User: The surface this nanobody covers is a mostly helical patch, edged by loops, on a metal-binding protein from Escherichia coli. Both chains are numbered sequentially, with no antibody scheme.

Target: MKTGPLNESELEWLDDILTKYNTDHAILDVAELDGLLTAVLSSPQEIEPAQWLVAVWGGADYVPRWASEKEMTRFMNLAFQHMADTAERLNEFPEQFEQLFGLREVDGSELTIVEEWCFGYMRGVALSD

Starting nanobody: QVQLVESGGGLVQAGGSLRLSCAASGRTSSIILMGWFRQAQGKEREFVATIVIAFGEPYYTNSVKGRFTISRDDATNTVYLQMNSLKPEDTAIYYCAAGGPDGFPYSRDEASYRYWGQGTQVTVSS

Predicted starting complex, target first:
Amino acid sequence: MKTGPLNESELEWLDDILTKYNTDHAILDVAELDGLLTAVLSSPQEIEPAQWLVAVWGGADYVPRWASEKEMTRFMNLAFQHMADTAERLNEFPEQFEQLFGLREVDGSELTIVEEWCFGYMRGVALSD
Amino acid sequence: QVQLVESGGGLVQAGGSLRLSCAASGRTSSIILMGWFRQAQGKEREFVATIVIAFGEPYYTNSVKGRFTISRDDATNTVYLQMNSLKPEDTAIYYCAAGGPDGFPYSRDEASYRYWGQGTQVTVSS
Repeated sequence: MKTGPLNESELEWLDDILTKYNTDHAILDVAELDGLLTAVLSSPQEIEPAQWLVAVWGGADYVPRWASEKEMTRFMNLAFQHMADTAERLNEFPEQFEQLFGLREVDGSELTIVEEWCFGYMRGVALSD
Repeated sequence: QVQLVESGGGLVQAGGSLRLSCAASGRTSSIILMGWFRQAQGKEREFVATIVIAFGEPYYTNSVKGRFTISRDDATNTVYLQMNSLKPEDTAIYYCAAGGPDGFPYSRDEASYRYWGQGTQVTVSS
């Protein structure tokens, strides 16, 4: 498995895939995805991979009809890579923990990124009840 | 630690059908892929079919498309391979396999599958 943080191209690809299969029920962007996965990793209860993968899309009824096996596989690989990287940072460097939106690289969008992250986090918290 | 047990193999005439079953037990909550590989005598093991549990998406090798159907029973962690229009070339040991999220889940790649059954023989006579 490729390790380490996702690069800019990989994050953009994830944003594109979330837009491509967007519904009123799905995660909007990578900021929301990061919030979701952080909540899953922080949960006192074990959240199964199938549960949070379905939650990305808002439920089993809303999972994509993937255009190809390669497209689906890339989504899963990038999601798992990001989750593993976040888990490593939480376990090994707790004093160095940072959110995806800690850098102010996006023009005028910082508040939107924080809002999206929080929506994702709340979705993840709901999985543990 | 996941245990996989195959059943349903046997001898069948060409054109016939068989249904293989694979029951998963143990710590099955982390499984994201379940599928089938096969190995004919003297050949390398090859991918047959898989299902991605979260999405319910099946994937098949080209030589079995339209003849084989993979399905899953959510309640029992059991995967089935319905094999129709069997040919002598389908003769092989069929292995059930299961994969978790700790690698790249290339559904056709053996490296994506951490857990393997002991195999069940399928023999198709001409």

How does the binder sit there?

Expert: Its CDR loops cover hydrophobic target residues, including P49, L53, M72, M76 and F80, with acidic E48 and E69 alongside. Every structure and outcome here is computed, not measured.

User: True or false: a binder mutant with S29D, A54M and G103V would outperform the starting design.

Expert: False, it is predicted to bind far worse, and no reliable complex emerges. In the starting binder, S29 in CDR1 lies against target E48, A54 in CDR2 rests on target A50 and L53, and G103 in CDR3 grazes target M1. Aspartate may repel the glutamate, or methionine may crowd the helix, but no single swap can be blamed.

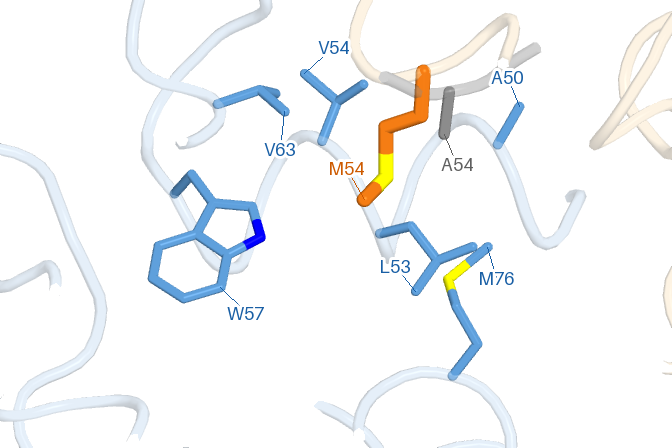
Binder swap A54M near target A50, L53 and V54, with the old side chain gray, the new one orange and target residues blue. Throughout, dashed lines are the polar contacts of just the one model drawn; only those that persist from model to model count as bonds in the text.

User: Can I order E57H without worrying about losing binding?

Expert: No, predicted binding drops sharply, and the mutant has no dependable placement. Binder E57 in CDR2 only brushes target P64, R65 and W66. Losing a negative charge near R65 might matter, but such light contacts don't explain so large a fall.

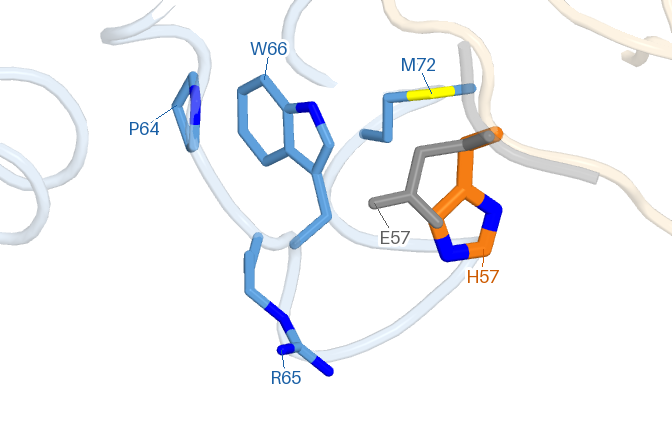
Binder swap E57H beside target P64, R65, W66 and M72.

User: Would Y59R hurt how this binder sticks to the target?

Expert: Yes, it's predicted to hurt badly, leaving the binding position uncertain. Binder Y59 in CDR2 lies across target E69 and M72. Arginine could in principle pair with the glutamate, but it probably cannot replace the ring's broad, flat contact.

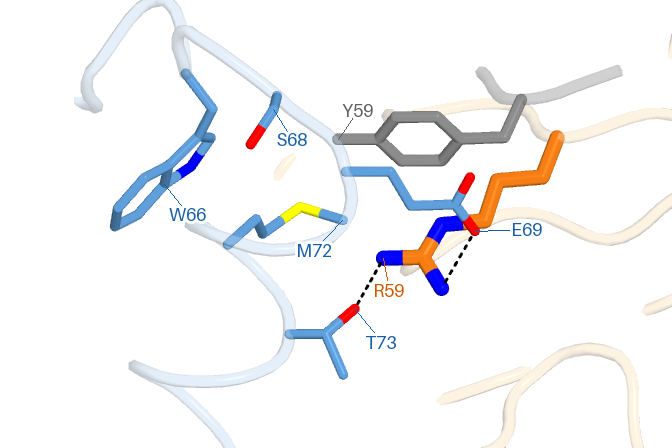
Binder swap Y59R near target W66, E69 and M72.

User: True or false: G100T would beat the starting design.

Expert: True, it is predicted to bind better and becomes the current lead. Neither glycine nor threonine at this CDR3 position keeps steady contact with the target, though binder S29 gains a hydrogen bond to target E46. Threonine may help indirectly by restricting a flexible loop.

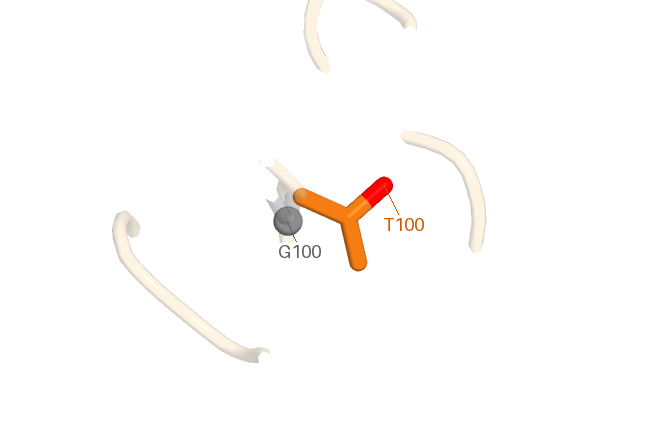
Binder swap G100T, with no target residue close enough to draw.

User: Can I add P105L without worrying about losing binding?

Expert: Yes, predicted binding improves, so this mutant is now the current lead. Binder P105 in CDR3 only skims target T73 and N77, whereas L105 makes a backbone hydrogen bond to N77. Proline lacks a backbone NH and constrains the chain, so removing it plausibly allows that bond.

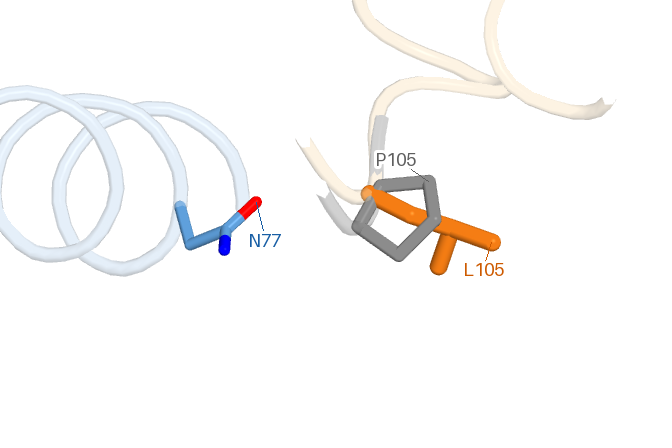
Binder swap P105L beside target N77.

User: Would R108Y hurt how the binder sticks?

Expert: Yes, it's predicted to hurt, and the current lead keeps its arginine. Binder R108 in CDR3 forms a salt bridge with target E69. Tyrosine still leans on E69 but has no positive charge, and extra contacts from binder F55 and S107 apparently don't compensate.

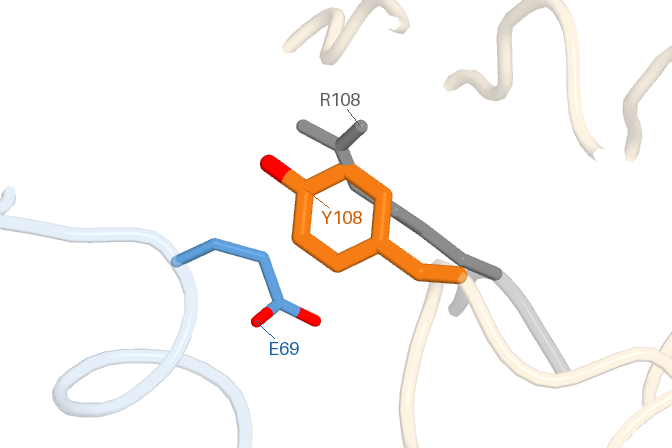
Binder swap R108Y beside target E69.

User: True or false: combining V52I, G103I and S107V would outperform the current lead.

Expert: True, modelled binding improves, and all three swaps enter the current lead. In CDR2, binder I52 meets target M72 and M76 as valine does, with a little more hydrophobic bulk. In CDR3, V107 trades serine's hydrogen bond to target E69 for nonpolar contact with that residue, while position 103 has no lasting target contact before or after. The credit belongs to the set.

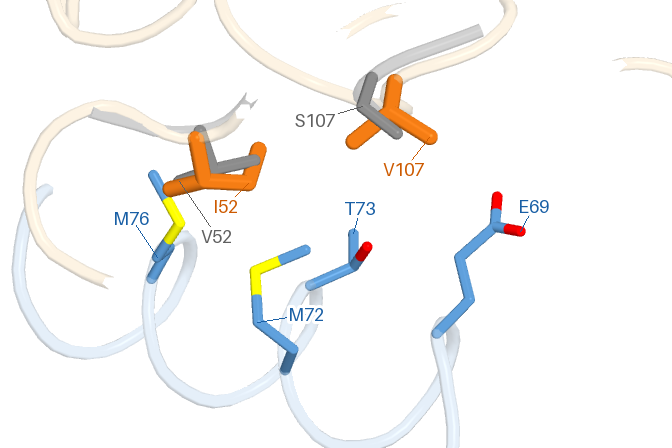
Binder swaps V52I and S107V near target E69, M72, T73 and M76.

User: Is D102W safe to order without losing binding?

Expert: No, binding is expected to drop, so the swap is left out. Either residue at this CDR3 position only grazes target M1, but the mutant loses binder F104's contacts with target M76 and F80. The bulky tryptophan may shift the loop and pull that ring away.

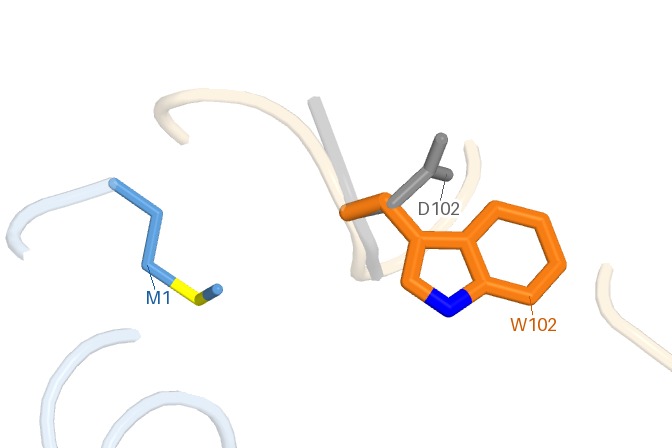
Binder swap D102W near target M1.

User: Would S30G, E57N and P58T together hurt binding?

Expert: No, the prediction shows no real effect, and the current lead stands. Before and after, binder position 30 in CDR1 brushes target P49, position 57 brushes target W66, and position 58 in CDR2 has no steady contact. Binder I53 and F55 gain contacts with target A50 and L53, respectively, without net benefit. Asparagine's tolerance here suggests that lost charge alone doesn't explain E57H.

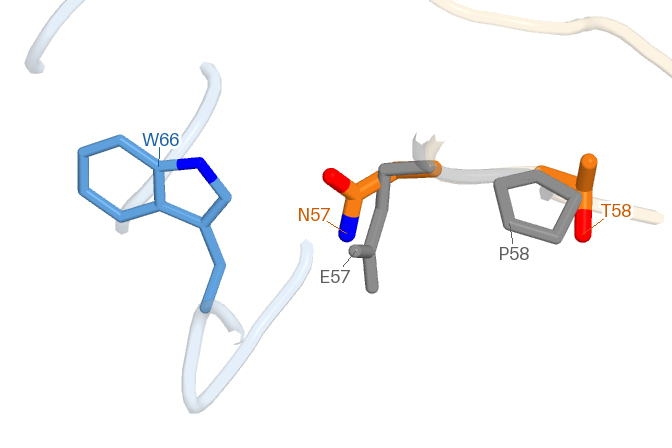
Binder swaps E57N and P58T near target W66.

User: True or false: I32R would bind better than the current lead.

Expert: False, it is predicted to fall far behind, with no trustworthy pose. Binder I32 in CDR1 nestles against target P49, M76 and F80. Arginine would likely bury a long, charged side chain in that oily patch.

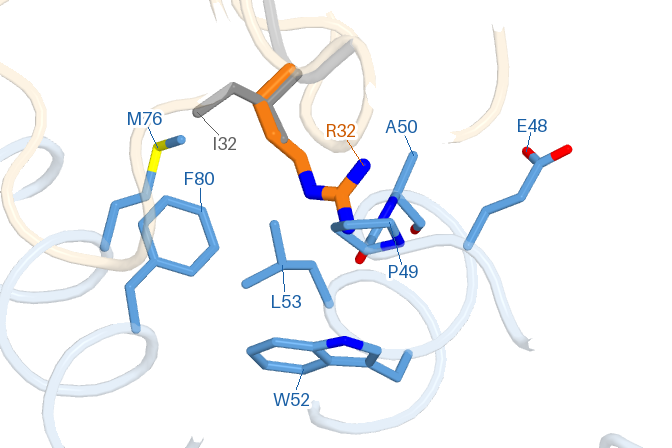
Binder swap I32R, laid onto the earlier design's pose, near target P49, M76 and F80.

User: Can I order I32L, I52L and L105K together without losing binding?

Expert: No, computed binding falls steeply. Binder L32 keeps target M76 and F80 but loses P49, L52 still meets target M72 and M76, and K105 retains the backbone bond to target N77. Elsewhere, binder F55 gains target L53 but loses F75, F104 loses target T73, and V107 loses target E69. Altered branching or the new charge may disturb the fit, but the swaps aren't separated.

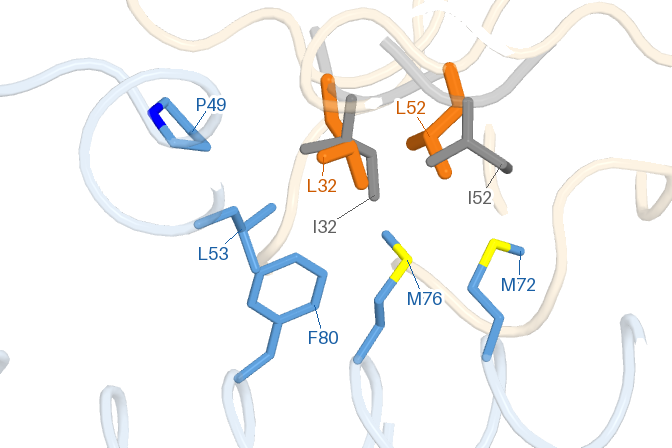
Binder swaps I32L and I52L near target P49, M72, M76 and F80.

User: Would S29H hurt how it sticks?

Expert: No, it's predicted to make little difference, and serine stays. Histidine preserves binder S29's hydrogen bond to target E46 and its contact with E48, and also rests against E46. This acidic edge seems to accept either polar side chain.

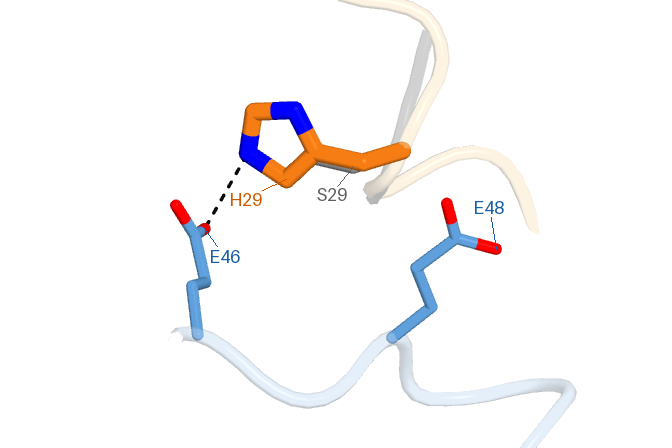
Binder swap S29H beside target E46 and E48.

User: True or false: Y59K would outperform the current lead.

Expert: False, it is expected to bind worse. Binder K59 keeps tyrosine's contact with target E69 but loses M72. Binder I32 also loses target M76, while Y106 gains target T73. As with arginine, positive charge seems a poor trade for the ring.

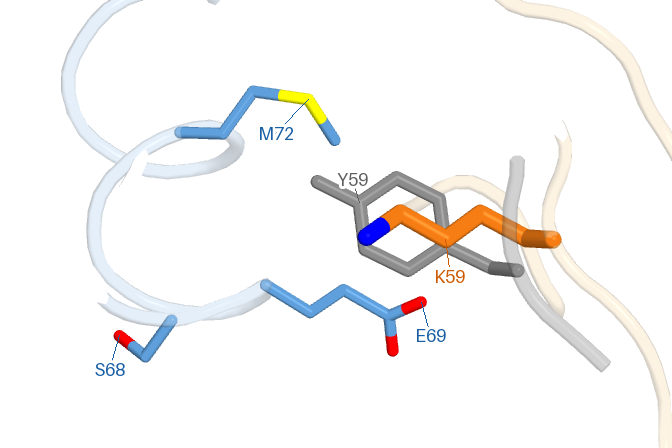
Binder swap Y59K near target S68, E69 and M72.

User: Can I order R27H, A54I and L105W together without worry?

Expert: No, predicted binding is far weaker. Binder H27 in CDR1 hydrogen-bonds to target E48, where arginine has no steady contact. I54 adds target V54 to alanine's A50 and L53, and W105 keeps the backbone bond to target N77. Binder F55 and Y106 gain contacts too, but S29 loses its bond to target E46 and I32 loses target P49. Added bulk may displace the binder, though the responsible swap is unclear.

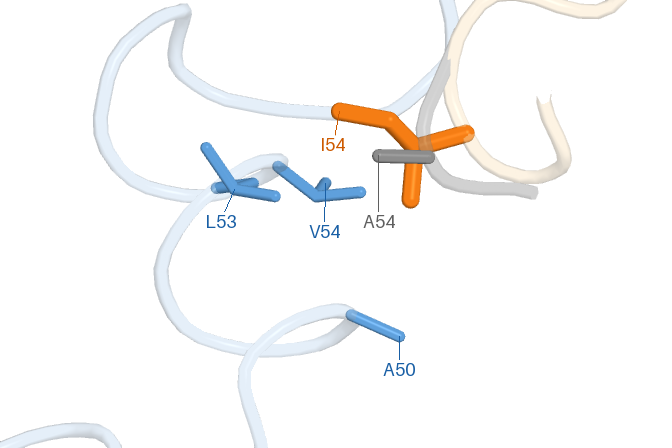
Binder swap A54I against target A50, L53 and V54.

User: Would I32F, A54Y and P101I together hurt binding?

Expert: Yes, they're predicted to hurt severely, and no convincing complex forms. In the current lead, binder I32 and CDR3's P101 share target P49 and F80, while A54 sits against target A50 and L53. Larger side chains may overfill these spaces, but their individual effects are unknown.

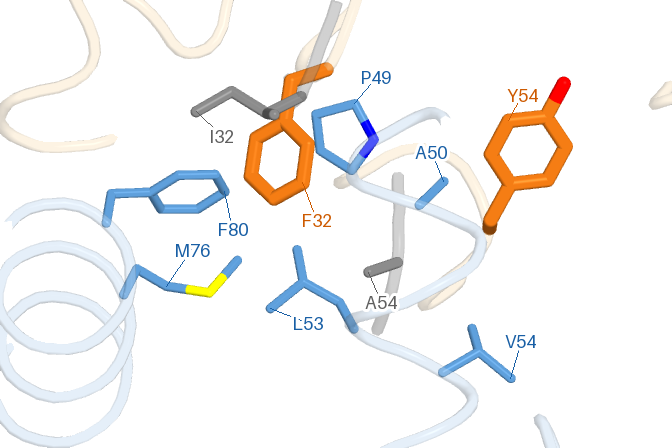
Binder swaps A54Y and I32F near target P49, A50, L53, M76 and F80.

User: Which design comes out best overall?

Expert: The one carrying V52I, G100T, G103I, P105L and S107V. It is predicted to bind far better than the start, with a confidently modelled interface.

Final nanobody: QVQLVESGGGLVQAGGSLRLSCAASGRTSSIILMGWFRQAQGKEREFVATIIIAFGEPYYTNSVKGRFTISRDDATNTVYLQMNSLKPEDTAIYYCAAGTPDIFLYVRDEASYRYWGQGTQVTVSS

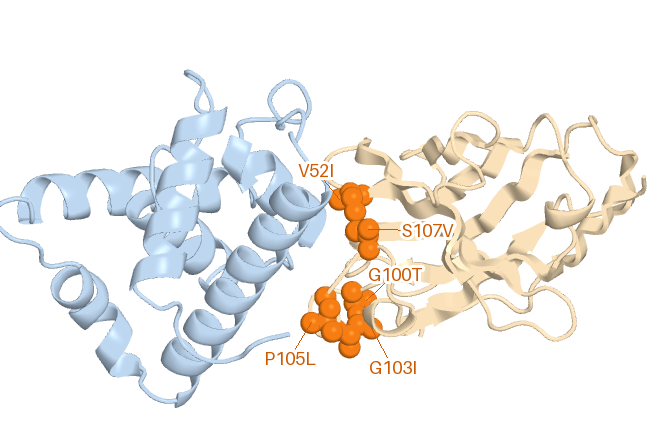
The final complex, with the target pale blue, the binder pale orange and side chains that differ from the start as orange spheres.

User: What does this target want from a binder?

Expert: The predictions favor close hydrophobic cover around target M72, M76 and F80, supplied by binder I32, I52 and P101 and the rings of F55 and F104. At target E69, they favor binder R108's positive charge and Y59's ring, which also reaches M72. Binder position 105 suits a residue such as leucine whose backbone can bond to target N77, and serine or histidine at 29 suits target E46. Threonine at 100 is favored despite lacking steady contact.

They argue against arginine at binder position 32, arginine or lysine at 59, histidine at 57, tryptophan at 102 and removing the charge at 108. Keeping A54 small also looks prudent, although its larger replacements only appear alongside other swaps.